# A nanobody against a Hymenobacter DUF3127 protein

Let us begin with the surface the binder covered. On this DUF3127 domain-containing protein from Hymenobacter, it was a patch of strands and loops where aromatic and aliphatic side chains lay among acidic and basic ones.

The target sequence: MPRRLPGYKVTATVYWAEPGQTDSDPLITADNSRIKRNHSSKDRWIALSRDMLKQNGGKFKYGDLVHVSGISPKLDGVYVLHDTMNRRLRRTIDLLVHKDEKLYGKWDNVRISRVAKPELQWQAS

The starting nanobody: EVQLVESGGGLVQPGGSLRLSCAASGFTFSYSAMSWVRQAPGKGLEWVATIFPFLDITDYVDSVKGRFTISRDNAKKSLYLQMNSLRAEDTAVYYCAKNRRQYSDPGIAYRGQGTLVTVSS

A model of the two together, with the target as the first chain:
């Protein structure tokens, strides 16, 4: 976790893309990225509530690397910000998983920060 | 297979009340965000309200705030919409809907056949 960057305390949840009634388009995130049928927690995609996004007065922007700690060894780590959440949520993050991983939960007192170091590269697969 | 069955629609006078129900099956109801959407005669679908899983959070279109209440019963796998102070512009077919995602502003993954609400003098 980056120790010298501003941190934020958040509530964390998880989400997945639901198979649904047919439309021809895959599920598209807020930054126009496509969620694949075989998506999982290993993709390391994250959504943030709108209040934390730059266009709404926050510090995070799409494409940022976001360090997450305080959940579990499996879910902690560095994520790529690709998505956002409903307008009613504040100081909340949502981690992309697959429903078959059975990782559903809600975690309070999770900490996040931007990854500011240029040499640190986290690649979303 | 996902099934959503609405009921409780009918004819009501302005100022009246109705309670809509939706029976859900074929998915883990308690993990899902659920919505009501409506379609007035000759118009497109309009989002009305959403209730999120596990969080005590609901959201409403401005025109129904203070008059409509969305609720759920996870044990009965049922979604409800209490509609009070009904107005003529509330006339529509109301659809129970399962959201594509749990916590984002979503596309609708599934909807039911709908139940007609008519508000007329």
């Amino acid at each position: 976790m980056p120790r010298r960057l501003p941190g934020y305390k958040v509530t964390a949840t998880v989400y997945w893309a639901e198979p649904g009634q047919t439309d021809s388009d895959p599920l598209i995130t807020a930054d126009n990225s496509r969620i694949k049928r075989n998506h999982s927690s290993k993709d390391r995609w994250i959504a943030l509530s709108r209040d934390m996004l730059k266009q709404n007065g926050g510090k995070f922007k799409y494409g940022d690397l976001v360090h997450v700690s305080g959940i579990s060894p499996k879910l902690d780590g560095v994520y790529v910000l690709h998505d956002t959440m409903n307008r009613r949520l504040r100081r909340t993050i949502d981690l992309l998983v697959h429903k078959d991983e059975k990782l559903y939960g809600k975690w309070d007192n999770v900490r996040i920060s931007r990854v500011a170091k240029p040499e640190l590269q986290w690649q979303a697969s | 297979e996902v099934q959503l069955v609405e009921s409780g629609g009918g004819l009501v006078q302005p100022g009246g009340s109705l309670r809509l129900s939706c029976a859900a099956s074929g998915f883990t109801f308690s993990y899902s965000a659920m919505s009501w959407v409506r379609q007035a005669p000759g118009k497109g679908l309009e989002w009305v309200a959403t209730i999120f899983p596990f969080l005590d959070i609901t959201d409403y279109v401005d025109s129904v705030k203070g008059r409509f209440t969305i609720s759920r019963d996870n044990a009965k796998k049922s979604l409800y919409l209490q509609m009070n102070s009904l107005r003529a512009e509330d006339t529509a077919v109301y659809y129970c809907a399962k959201n594509r995602r749990q916590y984002s502003d979503p596309g609708i993954a599934y909807r039911g056949q709908g139940t007609l609400v008519t508000v007329s003098s």

Every structure and outcome here was computed, by predicting the complex and assessing its interface, and none was measured. Numbering is sequential along each chain, with no antibody scheme. Each mutant was built on the best design so far, the baseline, and compared with it.

## CDR3 and the neighbouring CDR1

The first mutant combined S30K in CDR1 with R101K in CDR3, and the model found it about as likely to bind as the start. Position 30 made no steady contact with either side chain. K101 kept the salt bridge to target D83 and the packing on Y15, added packing on A17, and lost a hydrogen bond to the I28 backbone. Keeping the positive charge may have been enough. The baseline stayed.

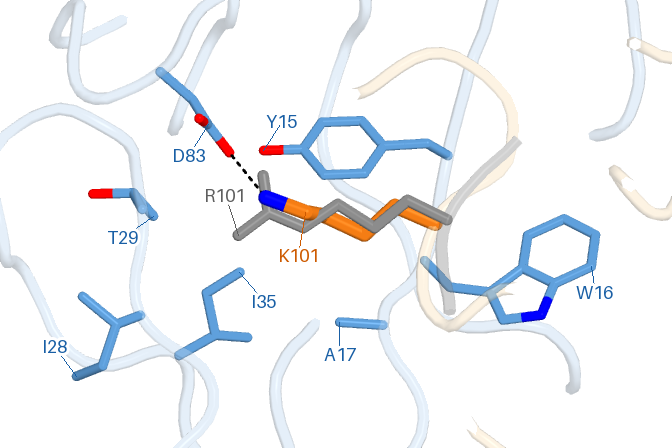
R101K near target Y15, A17, I28 and D83, with the old side chain gray, the new one orange and target residues blue. Here and below, any dashes link polar atoms that lie close in one sampled model; the discussion ignores those that don't recur across predictions.

With R100Y and Y103T, both in CDR3, predicted binding became less likely. R100 had rested against target L27, while Y103 had nestled among target T13, M85, L89 and D94. The model could not place the mutant reliably. Threonine was perhaps too short to fill the tyrosine's site, though either mutation could have been responsible.

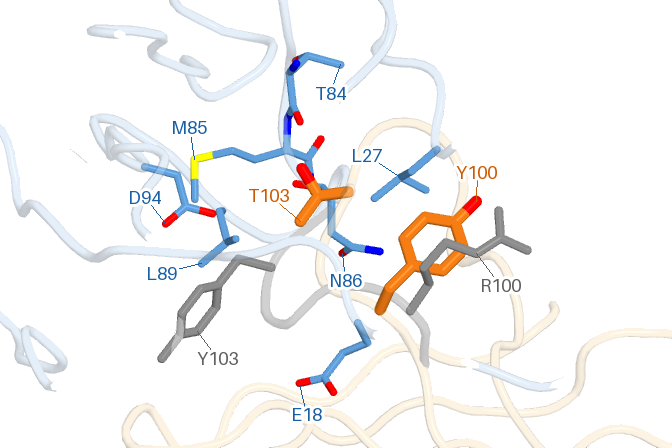
Y103T and R100Y laid onto the baseline pose, near target L27, M85, L89 and D94.

Y31A in CDR1 and P106G in CDR3 gave a nanobody that the model rated more likely to bind. A31 still touched target Y104, and binder T28 and F54 gained contacts with target Y104 and G105, respectively. Binder position 106 had no steady contact before or after, though its neighbour D105 stopped packing against target N86. A smaller side chain may have let the loops settle closer, or glycine may have relaxed CDR3. Both mutations entered the baseline.

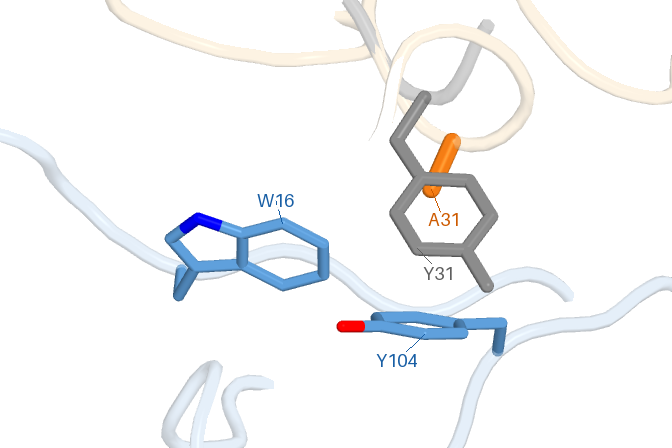
Y31A beside target W16 and Y104.

## Around the target's T84 to L89 loop

Pairing D59R in CDR2 with Y103M lowered the modelled likelihood of binding. D59 had formed a salt bridge with target R87 and lain against R88. Arginine held neither contact, plausibly because like charges repel. M103 met target T13, V14 and G105 in place of the tyrosine's full set of partners, and the whole binder shifted, losing its CDR1 contacts with target Y104.

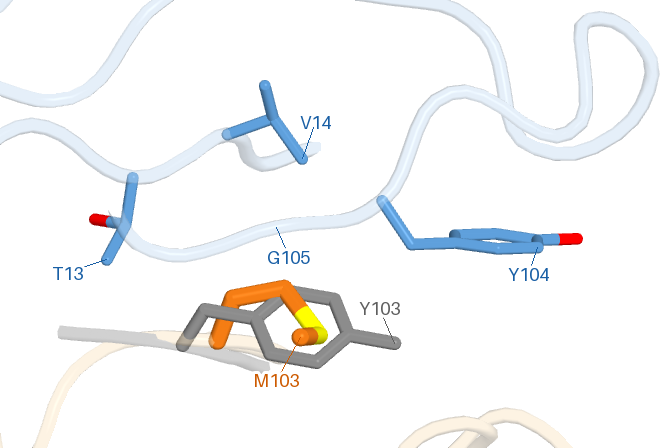
Y103M near target T13, V14, Y104 and G105, with the old binder laid onto the new pose.

Two tryptophans in CDR2, F52W and D59W, also left the nanobody less likely to bind in the model. W52 reached target L89 as well as N86, but W59 gave up the salt bridge to target R87. The backbones of binder T58 and Y60 lost their hydrogen bonds to target R88 and R87. Extra packing apparently did not repay these polar losses.

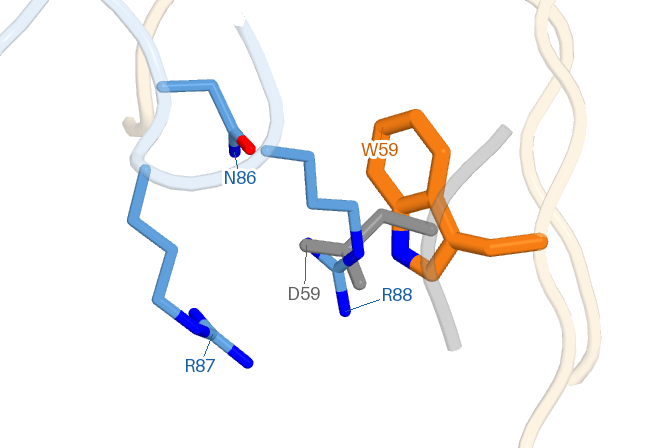
D59W beside target N86, R87 and R88.

T58D in CDR2 with S104W in CDR3 left the prediction essentially unchanged. Position 58 bonded to target R88 through its backbone, which aspartate could do just as threonine had. W104 lay against target T84 and M85, which serine had only grazed. There was room for a large ring, then, but the pair brought no evident benefit and was not kept.

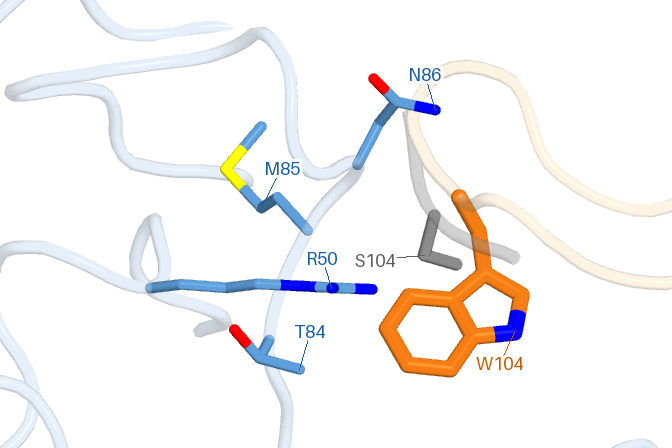
S104W among target R50, T84, M85 and N86.

The mutant carrying I57E in CDR2 and R100H was, by the model, neither more nor less likely to bind. E57 formed a salt bridge with target R88 and still touched L89. H100 traded packing on target E18 and L27 for packing on P26 and hydrogen bonds to T22, S24 and the E18 backbone. Binder R101 gained a hydrogen bond to the target backbone while Q102 lost one. Gains and losses may have cancelled, and the baseline stood.

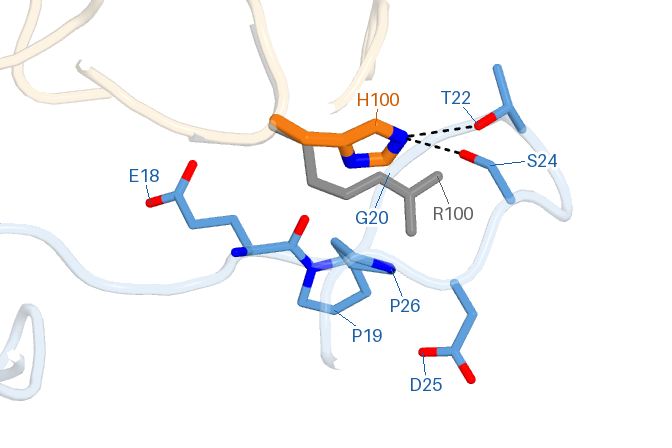
R100H near target E18, T22, S24 and P26.

## The target's T13 to W16 stretch and Y104 loop

T28I in CDR1 and Q102G in CDR3 made predicted binding far less likely. T28 had touched target Y104, and Q102 had lain against target Y15 and W16, hydrogen bonding to the W16 backbone. No dependable complex emerged. Glycine removed the side chain behind those CDR3 contacts and may also have loosened the loop, although its effect was not separated from that of T28I.

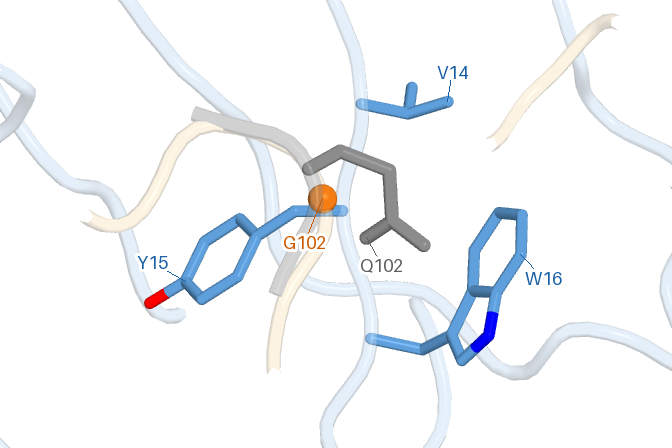
Q102G beside target V14, Y15 and W16.

With the adjacent mutations Y103G and S104T, the modelled chance of binding fell steeply. T104 only brushed the target, as serine had. G103 kept the backbone hydrogen bond to target N86 and added one to M85, but all the ring's packing vanished, and binder Q102 lost its hold on target W16. This suggests that backbone pairing could not substitute for a filled site.

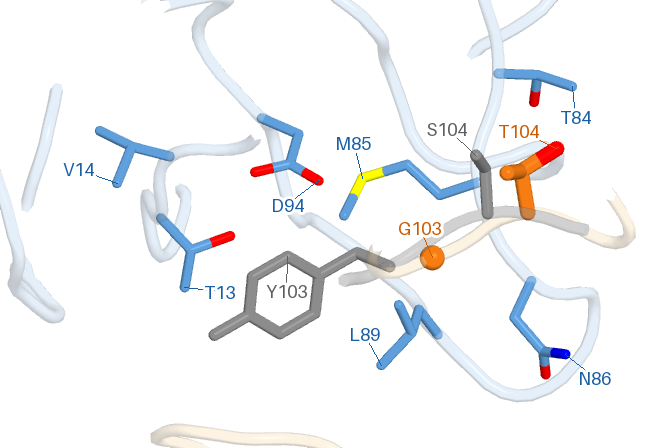
Y103G and S104T among target T13, T84, M85, N86, L89 and D94.

The model judged L55R in CDR2 plus Y103E far less likely to bind. L55 had contacted target T13, L89 and K106, sharing the first two with binder Y103. The mutant had no trustworthy placement. Putting two charges into this largely nonpolar cluster was probably costly, particularly with arginine near target K106 and glutamate near target D94.

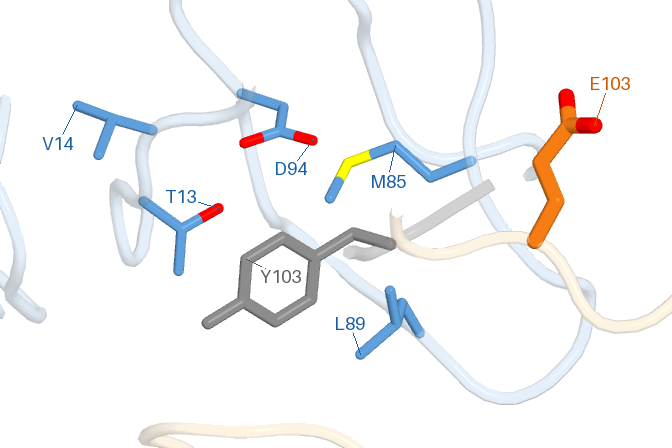
Y103E laid onto the baseline pose, near target T13, M85, L89 and D94.

For T28G together with F54I in CDR2, binding was predicted to be less likely. G28 lost the contact with target Y104. I54 still reached that tyrosine, but exchanged target G105 for K106. The cost may have come from thinner coverage of the tyrosine, including the loss of its aromatic partner.

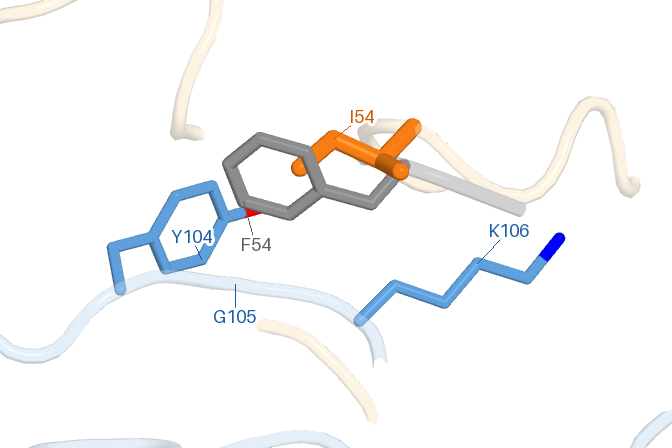
F54I beside target Y104, G105 and K106.

T28M with F52S came out about level with the baseline in its computed likelihood of binding. M28 only skimmed target Y104, S52 let go of target N86, and the salt bridge from binder D105 to target R50 was among several other losses. The contacts do not explain why this was tolerated. Neither mutation was carried forward.

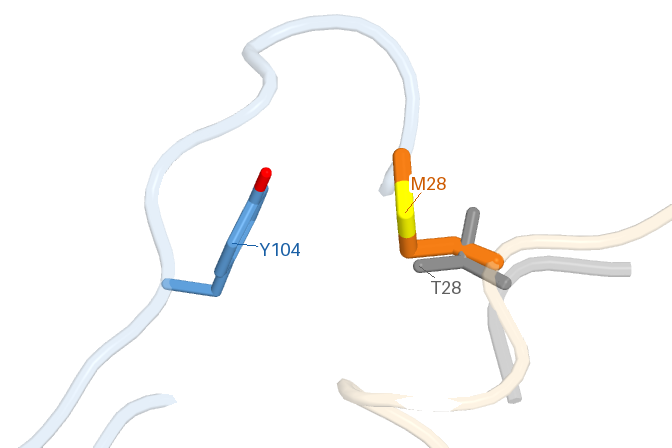
T28M beside target Y104.

## CDR3 along the target's E18 to I28 stretch

Two CDR3 mutations, K98T and R100L, made the nanobody much less likely to bind, according to the model. K98 had formed a salt bridge with target E18, and R100 had leaned on E18 and L27. The mutant's position was uncertain. Removing two positive charges beside an acidic part of the target is a plausible cause.

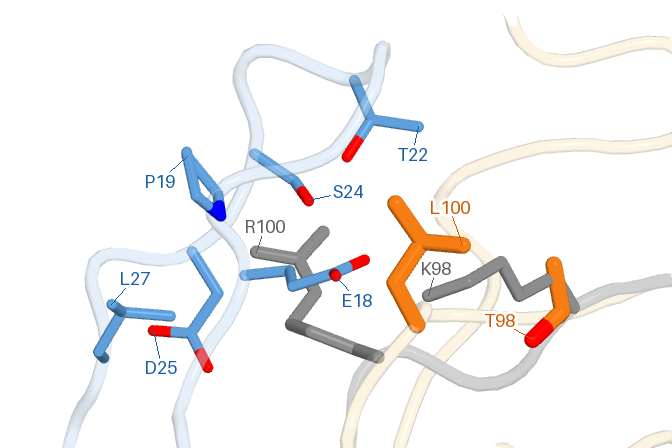
R100L and K98T laid onto the baseline pose, near target E18, D25 and L27.

Combining F52E with Q102G sharply reduced the predicted likelihood of binding. The original side chains had contacted target N86, and Y15 and W16, respectively, and the model found no convincing arrangement for the mutant. Both mutants containing Q102G thus fared alike, which points toward the glycine without isolating it.

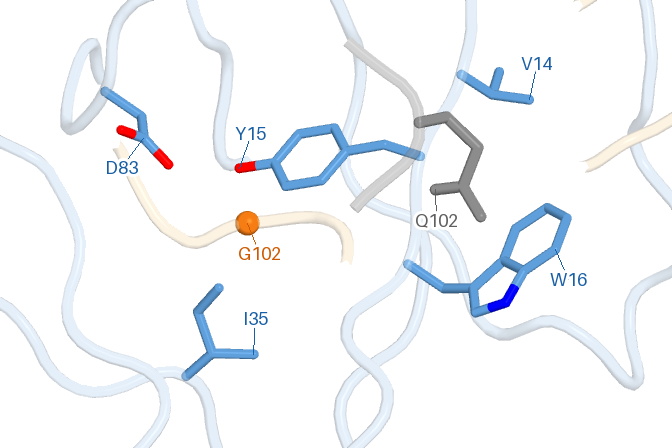
Q102G laid onto the baseline pose, near target V14, Y15, W16 and D83.

F52Y with R100L was less likely to bind, by the model. Y52 added a hydrogen bond to target N86, while L100 touched target P26 instead of E18 and L27. Elsewhere, binder D59 gained a salt bridge to target R88, but binder Y60 and Q102 lost hydrogen bonds. These mixed changes offer no simple explanation, though the earlier tolerance of histidine hints that position 100 suited a side chain able to bond with this polar loop.

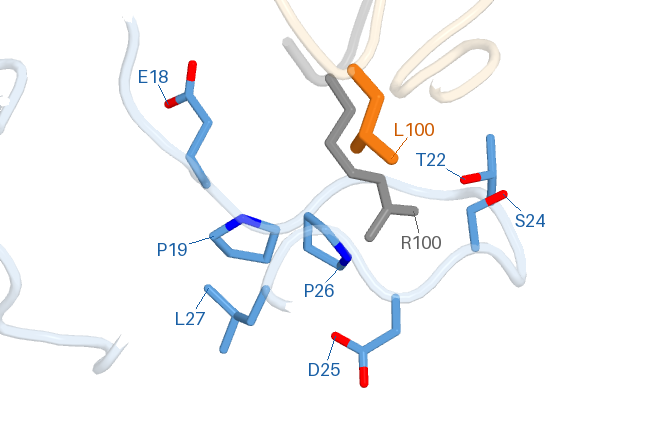
R100L among target E18, D25, P26 and L27.

When F52T was joined with R101P, modelled binding became far less likely. F52 had touched target N86, and R101 had bonded to target D83 and the I28 backbone. No reliable pose remained. Proline lacks the charge that lysine had preserved, and it also constrains the backbone. Since a small polar residue had been tolerated at 52, proline seems the likelier cause.

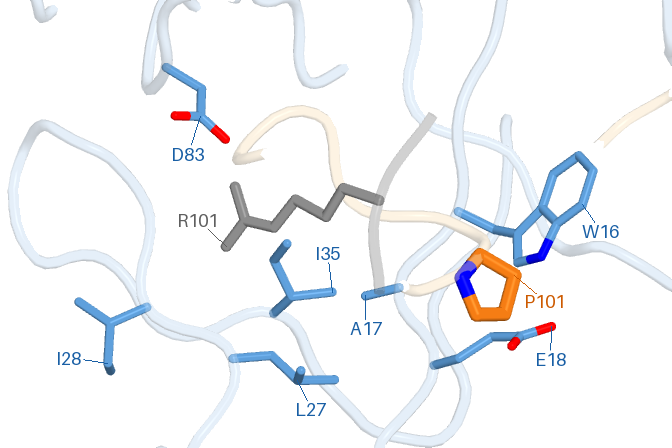
R101P laid onto the baseline pose, near target L27, I28 and D83.

S30K in CDR1 with A109L in CDR3 produced a mutant that the model found far more likely to bind. K30 only grazed target Y104. L109 packed against target E18, in place of alanine's backbone hydrogen bond with target Q21. Binder A31 also gained contact with target W16, and binder S104 bonded to the target T84 backbone. Leucine may have seated CDR3 better by covering the nonpolar stem of the glutamate. S30K had brought no gain earlier, but with a different partner and baseline, so the credit belongs to the pair. Both were kept.

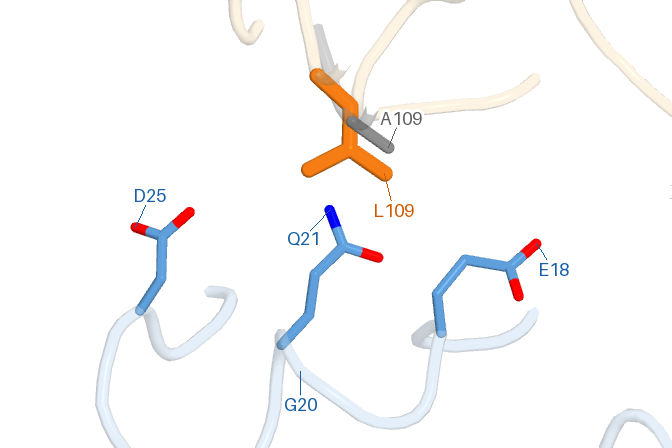
A109L near target E18, G20, Q21 and D25.

## The whole interface

That mutant was the best design overall. It carried S30K, Y31A, P106G and A109L, had a confidently predicted interface, and was far more likely to bind than the start, by the model.

Its sequence: EVQLVESGGGLVQPGGSLRLSCAASGFTFKASAMSWVRQAPGKGLEWVATIFPFLDITDYVDSVKGRFTISRDNAKKSLYLQMNSLRAEDTAVYYCAKNRRQYSDGGILYRGQGTLVTVSS

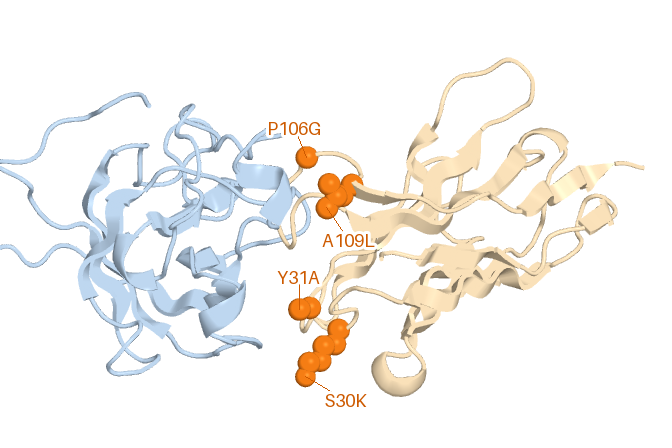
The whole final complex, with the target pale blue, the binder pale orange and the side chains that differ from the start as orange spheres.

So what did this target want? The predictions favored a CDR3 with tyrosine at 103, filling the site formed by target T13, M85, L89 and D94, and glutamine at 102 against target Y15. Around these they favored matched charges. In the final model, binder K98, R100 and R101 met target E18, D25 and D83, while binder D59 and D105 met target R87 and R50. Lysine at 101 and histidine at 100 were tolerated.

They also favored nonpolar cover from binder F54 and L55, a small residue at 31 together with glycine at 106, and leucine at 109 together with lysine at 30. Binder positions 57, 58 and 104 accepted quite different side chains.

The predictions argued against replacing Y103, putting glycine at 102 or proline at 101, removing the acid at 59, stripping the charges from 98 and 100, or adding charge to the cluster around 55 and 103. Because the mutations always came in pairs, each preference for a single position remains an inference.